# Editing an antibody Fv against a Streptomyces ANTAR domain-containing protein

Our target was an ANTAR domain-containing protein from Streptomyces: MRAGEVAWGDDLLDPAVVELRAEIARLRRGLSDRAVIDQALGMMMALVPCPHEQAGDLLMDVARRCGLSRREVAVALVATSEGSPFPEHLDHALRGALRRLHKAEGKS

We started from this Fv, with its heavy chain (HC) and light chain (LC) each numbered sequentially: VH: QVQLQQSGAELVRPGTSVKISCKASGYTFMFSLIGWVKQRPGHGLEWIGDILLFSGSTNYNEKFKGKATLTADTSSSTAYMQLSSLTSEDSAVYFCATGALFPDYWGQGTTLTVSS VL: DIQMTQSSSSFSVSLGDRTTITCKASEDIKGNVAWFQQKPGNAPRLLISGAKNLQTGVPSRFSGSGSGKDYTLSITSLQTEDVATYYCQQTQSARDTFGGGTKLEIK

Predicted complex (target, then binder):
């Protein structure tokens, strides 16, 4: 348990290591965000159902209406597959987004 | 293909309640809005409300609040509309439909007759 | 609520003729209108969404137009299968309202 138990001075002394670790964390966060967004897109593609482009539009519509990131909406959507309730304000936005999706489908 | 099958015709007395079902097949029911529409001769089509099956949330025409109650059972892919305190003005054909504001799929209709 | 008015309850039209059905909203609905066809004993069928967008499988003799409060459904070269009642529906508000319907009959 040497690496995780006590803050050791080698992290404090090397600015290049600190910078690389910050960059790795940013990259890992970006990959994690993409994974959950892809899961939510897959849910929408299967459960609406709709093509990938329309699933992206739907996710973005909900996010914009709620003042949230796509990741935050995606997390809430994916959590419902594990039994978590869907927040009321997201549900209201999803209802509106589904209605708008059908209007856009009719334009093509 | 998507099909919406509604329960059969109802003949009921005033003051009672009725529950009409709408069973979906060939469709992922979870993220659908199921809407309900009333049709009487001389009155055309009236939107009653809709339900988002994913969450059970509902949206009602104000005219039908207190009259209609929308519910759903996602395990059976069935939406329900209960009409209460029935009067002769509730005699109509009732449709369920999917596809949100522009429903592409409609049930066959359920005729309700309220008679003394 | 937005009221939708179809001024004619019925028309008698000859086969092959052009006809138009009008629908007026009580306020600007910005093209958020749908048109439905209904034959006796059947559920309504969506023909046009967004005032102008013809649905898949609907014959090209049907078209929609209009803006603001005033919208039309046009049928060119009327055929026997077009004998039906036609409804407009506004979709501007969450409280979807329908027009009273216009029945087409053959002369």
């Amino acid at each position: 348990m040497r690496a995780g138990e006590v803050a050791w001075g080698d992290d404090l002394l090397d600015p290049a290591v600190v910078e690389l670790r910050a960059e790795i964390a940013r990259l890992r966060r970006g990959l994690s965000d993409r994974a959950v967004i892809d899961q939510a897109l897959g849910m929408m593609m299967a459960l609406v159902p709709c093509p990938h482009e329309q699933a992206g539009d739907l996710l973005m519509d909900v996010a914009r209406r709620c003042g949230l990131s796509r990741r935050e909406v995606a997390v809430a959507l994916v959590a419902t597959s594990e039994g978590s309730p869907f927040p009321e304000h997201l549900d209201h936005a999803l209802r509106g987004a589904l209605r708008r999706l059908h209007k856009a489908e009719g334009k093509s | 293909q998507v099909q919406l099958q509604q329960s059969g015709a109802e003949l009921v007395r005033p003051g009672t309640s009725v529950k009409i079902s709408c069973k979906a097949s060939g469709y992922t029911f979870m993220f659908s809005l199921i809407g309900w529409v009333k049709q009487r001769p001389g009155h055309g089509l009236e939107w009653i409300g809709d339900i988002l099956l994913f969450s059970g949330s509902t949206n009602y025409n104000e005219k039908f609040k207190g009259k209609a109650t929308l519910t759903a059972d996602t395990s059976s892919s069935t939406a329900y509309m209960q009409l209460s305190s029935l009067t002769s003005e509730d005699s109509a054909v009732y449709f369920c439909a999917t596809g949100a504001l522009f429903p592409d799929y409609w049930g066959q209709g359920t005729t309700l007759t309220v008679s003394s | 609520d937005i009221q939708m008015t179809q001024s004619s309850s019925s028309f008698s039209v000859s086969l092959g003729d052009r006809t138009t059905i009008t629908c007026k909203a009580s306020e600007d609905i910005k093209g958020n209108v749908a048109w439905f066809q209904q034959k006796p004993g059947n559920a309504p069928r969506l023909l046009i969404s967004g005032a102008k967008n013809l649905q898949t499988g609907v014959p090209s003799r049907f078209s929609g137009s209009g803006s603001g409060k005033d919208y039309t459904l046009s049928i060119t070269s009327l055929q026997t299968e077009d004998v039906a009642t036609y409804y407009c529906q506004q979709t501007q508000s969450a409280r979807d309202t329908f027009g009273g319907g216009t029945k087409l009959e053959i002369k």

Every structure and binding outcome here is a computed prediction, untested by experiment.

## HC N59R

HC N59R was predicted to bind more loosely than the parent sequence, our best design so far. The asparagine had grazed target R95 and R99, and the mutant could not be placed reliably. Adding positive charge beside arginines plausibly caused repulsion.

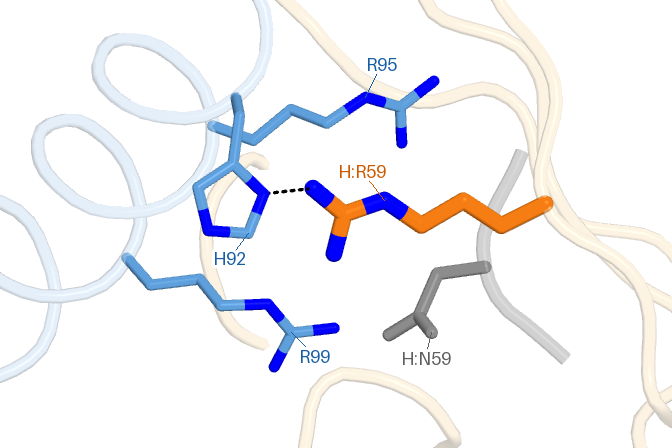
HC N59R near target H92, R95 and R99, with the old side chain gray, the new one orange and target residues blue. In every panel, a dashed line is a polar contact in that particular model; the discussion ignores those that don't recur across predictions.

## HC L52H and LC A94I

With HC L52H and LC A94I, predicted affinity decreased. The leucine had brushed target D91, L94, R95 and L98, and the alanine target R99. The mutant's pose was uncertain, and we could not blame either edit alone.

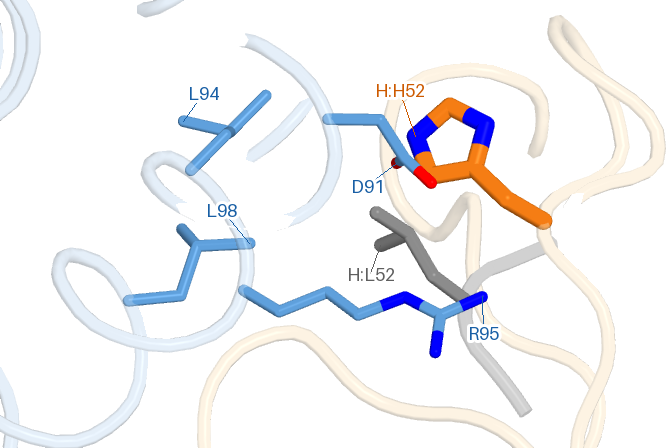
HC L52H beside target D91, L94, R95 and L98.

## HC S57T

The HC S57T mutant probably bound worse, according to the prediction. The serine had hydrogen-bonded to target D91 and R95. Threonine keeps the hydroxyl, yet no dependable pose emerged, so perhaps its extra methyl crowded those bonds.

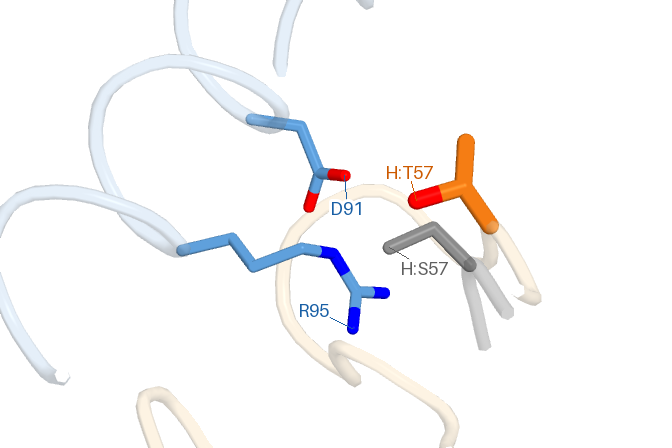
HC S57T laid onto the earlier pose, with target D91 and R95.

## HC L33T, HC D50E and LC T91D

Against the parent sequence, HC L33T, HC D50E and LC T91D lost on predicted affinity. HC L33 had rested against target R95 and R99, HC D50 had formed salt bridges with both, and the LC T91 backbone had hydrogen-bonded to target K103. Extra acid might seem suited to this basic surface, but the combination left the pose unresolved.

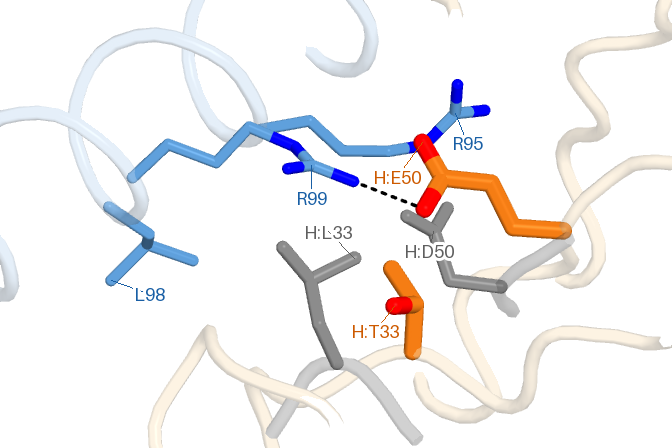
HC D50E and L33T near target R95, L98 and R99.

## HC L33E and LC S49N

HC L33E with LC S49N was expected to bind more loosely, and gave no trustworthy pose. LC S49 had only skimmed target G106. Like the previous mutant, this one put a polar residue where HC L33 had lain against the target's arginines, a possible shared cause that neither isolated.

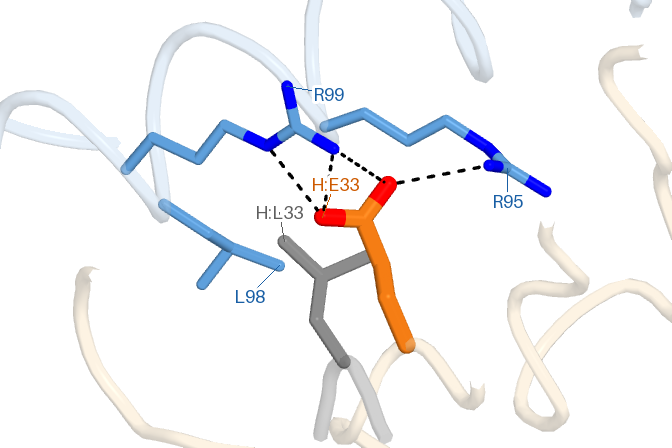
HC L33E near target R95, L98 and R99.

## HC L52F

Following HC L52F, predicted affinity increased. Where leucine had just reached target D91, L94, R95 and L98, phenylalanine nestled against them all, although HC F54 gave up target L94. The larger ring apparently filled spare room along the helix. This mutant became the parent sequence.

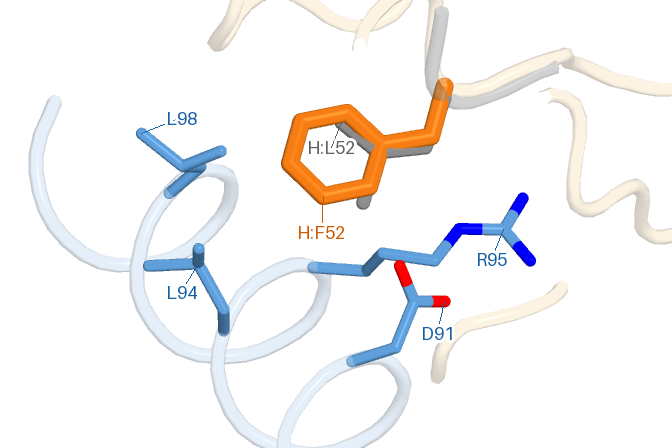
HC L52F beside target D91, L94, R95 and L98.

## HC S32Y, HC N59L and LC D96R

The mutant with HC S32Y, HC N59L and LC D96R was predicted to bind far worse, and its pose was unreliable. HC S32 and N59 had lightly touched target V48 and R95, respectively. LC D96 had formed a salt bridge with target R99, so charge reversal there was one suspect, and the tyrosine's bulk another.

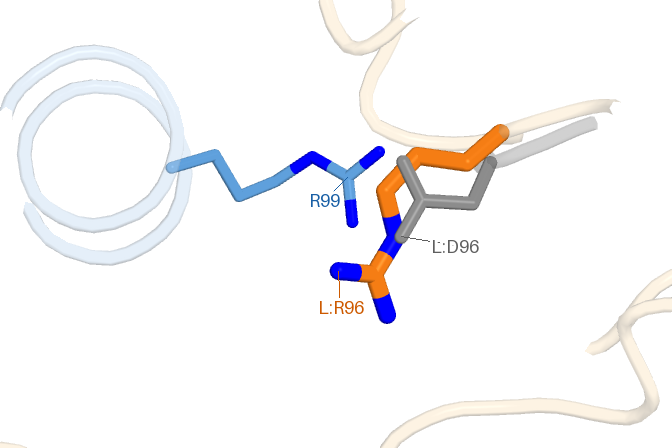
LC D96R laid onto the earlier pose, with target R99.

## HC L101A

HC L101A won on predicted affinity. The leucine had pressed against target L98, whereas alanine merely grazed target L101. Meanwhile, LC N32 traded its packing against target K103 for a hydrogen bond to target H102. A smaller side chain may have let the Fv settle differently. We carried this edit forward.

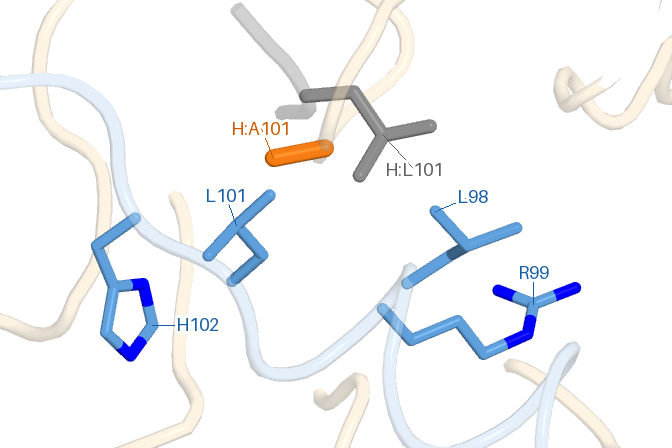
HC L101A among target L98, R99, L101 and H102.

## HC T58V, HC N59R and LC Q55L

HC T58V, HC N59R and LC Q55L together were modelled to bind more loosely. The valine, like the threonine, hardly met target R95, and LC 55 lost its faint contact with target K103. HC R59 leaned on target R95, close to its positive charge and that of R99, supporting our earlier suspicion of repulsion. HC F31 also lost its backbone hydrogen bond to target L47.

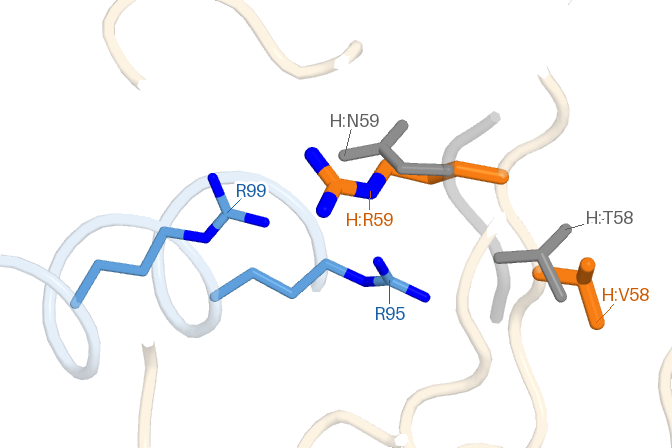
HC N59R and T58V near target R95 and R99.

## HC S32Q and HC P103F

With HC S32Q and P103F, predicted affinity rose. Serine had scarcely reached target V48, but the longer glutamine hydrogen-bonded to its backbone. The phenylalanine brushed target R99, where proline had made no lasting contact, and HC F29 settled against target L47, V48 and P49. We could not divide the credit, and both edits joined the parent sequence.

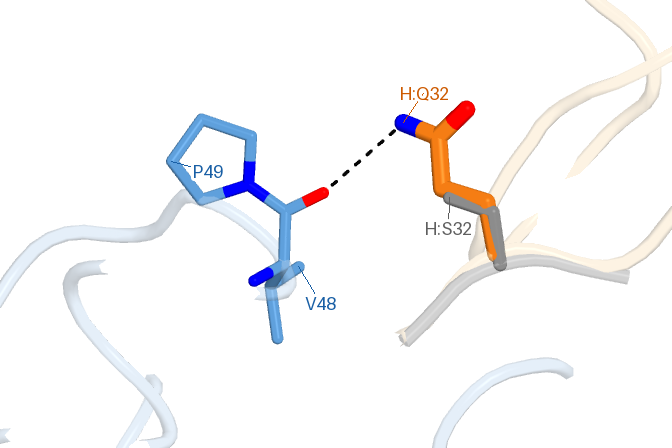
HC S32Q beside target V48 and P49.

## HC M30L, LC T91F and LC D96L

The mutant with HC M30L, LC T91F and LC D96L probably bound better, as modelled. HC 30 kept its backbone hydrogen bond to target L47 and added nonpolar packing there. LC 91 exchanged its hydrogen bond and packing at target R99 for a ring against target K103, while LC 96 surrendered its salt bridge to R99.

The pose shifted: HC L33 left the target's arginines, and HC A100 gained packing against target L98 and a backbone hydrogen bond to H102. The new contacts seemed to outweigh those lost, and we kept all three edits.

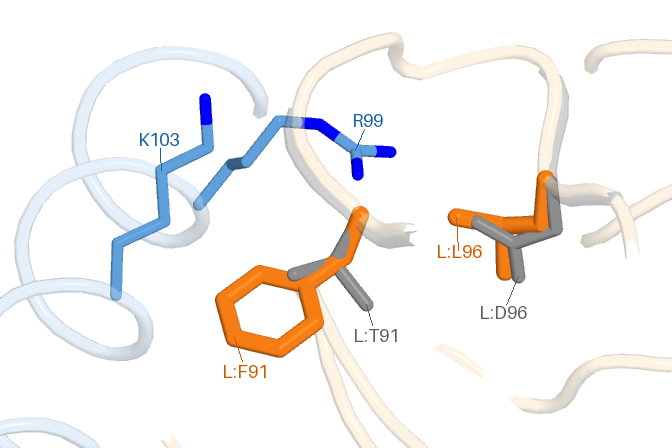
LC T91F and D96L near target R99 and K103, with the old binder laid onto the new pose.

## HC F29S, HC F31M and HC A100V

HC F29S, F31M and A100V tied with the parent sequence on predicted affinity. Serine replaced the ring's packing against target L47, V48 and P49 with hydrogen bonds to the L47 and V48 backbone. Methionine retained most of HC F31's contacts but missed target L98, and valine added packing against target H102. HC Q32 lost its bond to target V48. Gains and losses may have cancelled, and the parent sequence stayed.

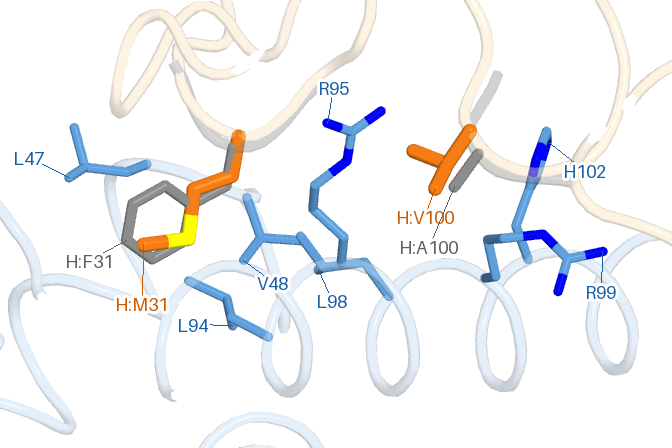
HC F31M and A100V among target L47, V48, L94, R95, L98, R99 and H102.

## LC S49R

LC S49R was predicted to bind much like the parent sequence, which we retained. Both side chains lay against target G106, but only serine hydrogen-bonded to its backbone, suggesting that this bond was dispensable.

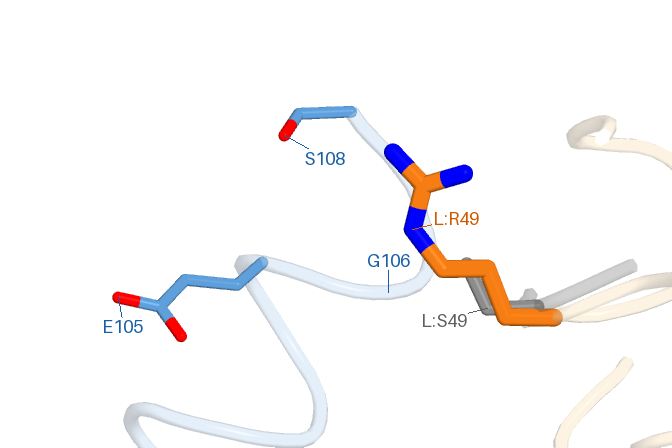
LC S49R near target E105, G106 and S108.

## HC T58P

Following HC T58P, predicted affinity was maintained. Threonine and proline both just skimmed target R95, so there was presumably little to gain or lose. We left this edit behind.

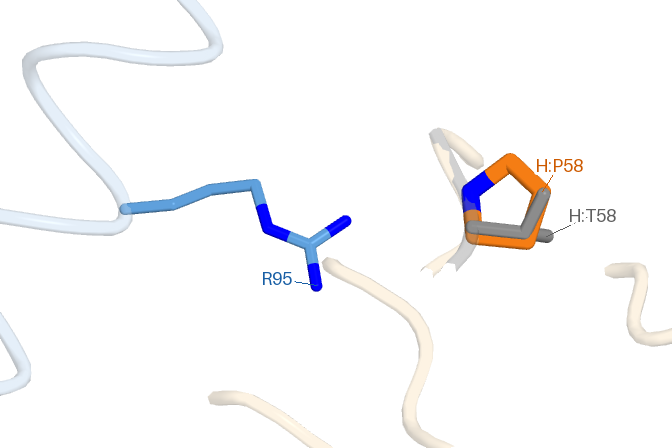
HC T58P near target R95.

## HC F29E and LC N32H

The mutant with HC F29E and LC N32H was predicted to bind far worse, with no credible pose. HC F29 had covered target L47, V48 and P49, and LC N32 had rested against target K103. Since serine had been tolerated at HC 29, charge against this nonpolar patch was a likelier culprit than loss of the ring, though the histidine could also have been responsible.

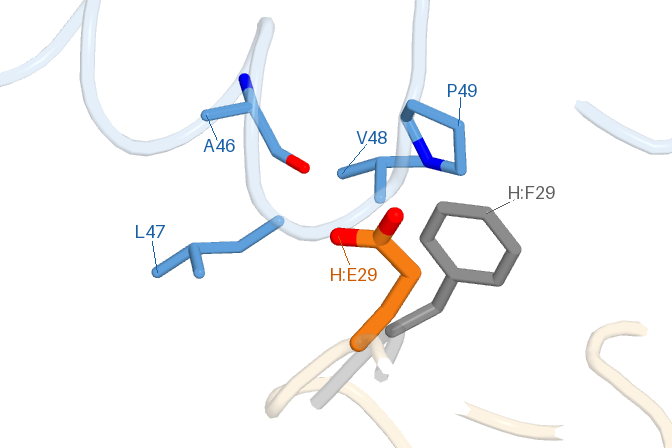
HC F29E beside target A46, L47, V48 and P49.

## LC Q92Y

LC Q92Y lost to the parent sequence on predicted affinity. The glutamine's backbone had hydrogen-bonded to target K103, while tyrosine only grazed target R99. Backbone hydrogen bonds also vanished from HC S57 to target R95 and from HC A100 and A101 to target H102. The ring may have nudged the whole Fv, at a cost that extra packing by HC F54 did not repay.

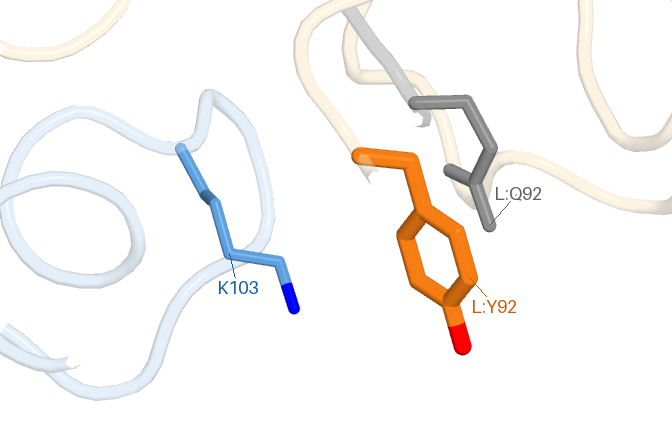
LC Q92Y near target K103.

## HC F54H

HC F54H was expected to bind far more loosely. The phenylalanine had sat against target T80 and F86, and the mutant could not be positioned with confidence. A smaller, more polar ring probably suited this largely hydrophobic spot poorly.

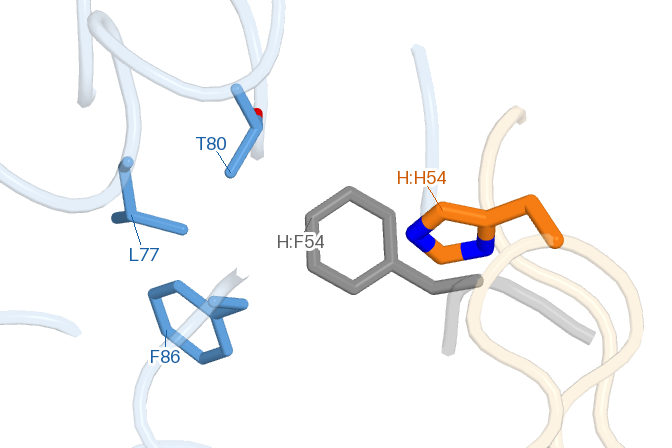
HC F54H laid onto the earlier pose, with target L77, T80 and F86.

## What this target wants from a binder

Our best design carried HC M30L, S32Q, L52F, L101A and P103F, with LC T91F and D96L, and was predicted to bind far better than the starting Fv: VH: QVQLQQSGAELVRPGTSVKISCKASGYTFLFQLIGWVKQRPGHGLEWIGDIFLFSGSTNYNEKFKGKATLTADTSSSTAYMQLSSLTSEDSAVYFCATGAAFFDYWGQGTTLTVSS VL: DIQMTQSSSSFSVSLGDRTTITCKASEDIKGNVAWFQQKPGNAPRLLISGAKNLQTGVPSRFSGSGSGKDYTLSITSLQTEDVATYYCQQFQSARLTFGGGTKLEIK

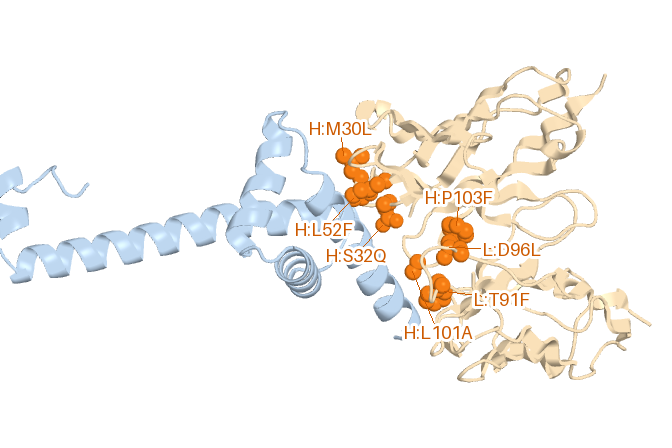
The final complex, with the target pale blue, the binder pale orange and side chains changed from the start as orange spheres.

The predictions favored nonpolar side chains at HC 29 to 31 over the target patch around L47 and V48, with HC Q32 reaching the V48 backbone. They favored phenylalanine at HC 52, against target L94 and L98, and at HC 54, against target T80 and F86. Target D91 and R95 were met by small hydroxyl side chains at HC 55 and 57, and R95 also by the acidic HC D50. Alanine at HC 101 suited the approach to target H102, while LC F91 and the LC Q92 backbone engaged target K103.

The predictions disfavored arginine at HC 59, threonine at HC 57, histidine at HC 54 and tyrosine at LC 92. On weaker evidence, from combined edits, they also argued against charge at HC 29, polar residues at HC 33 and 52, and arginine at LC 96.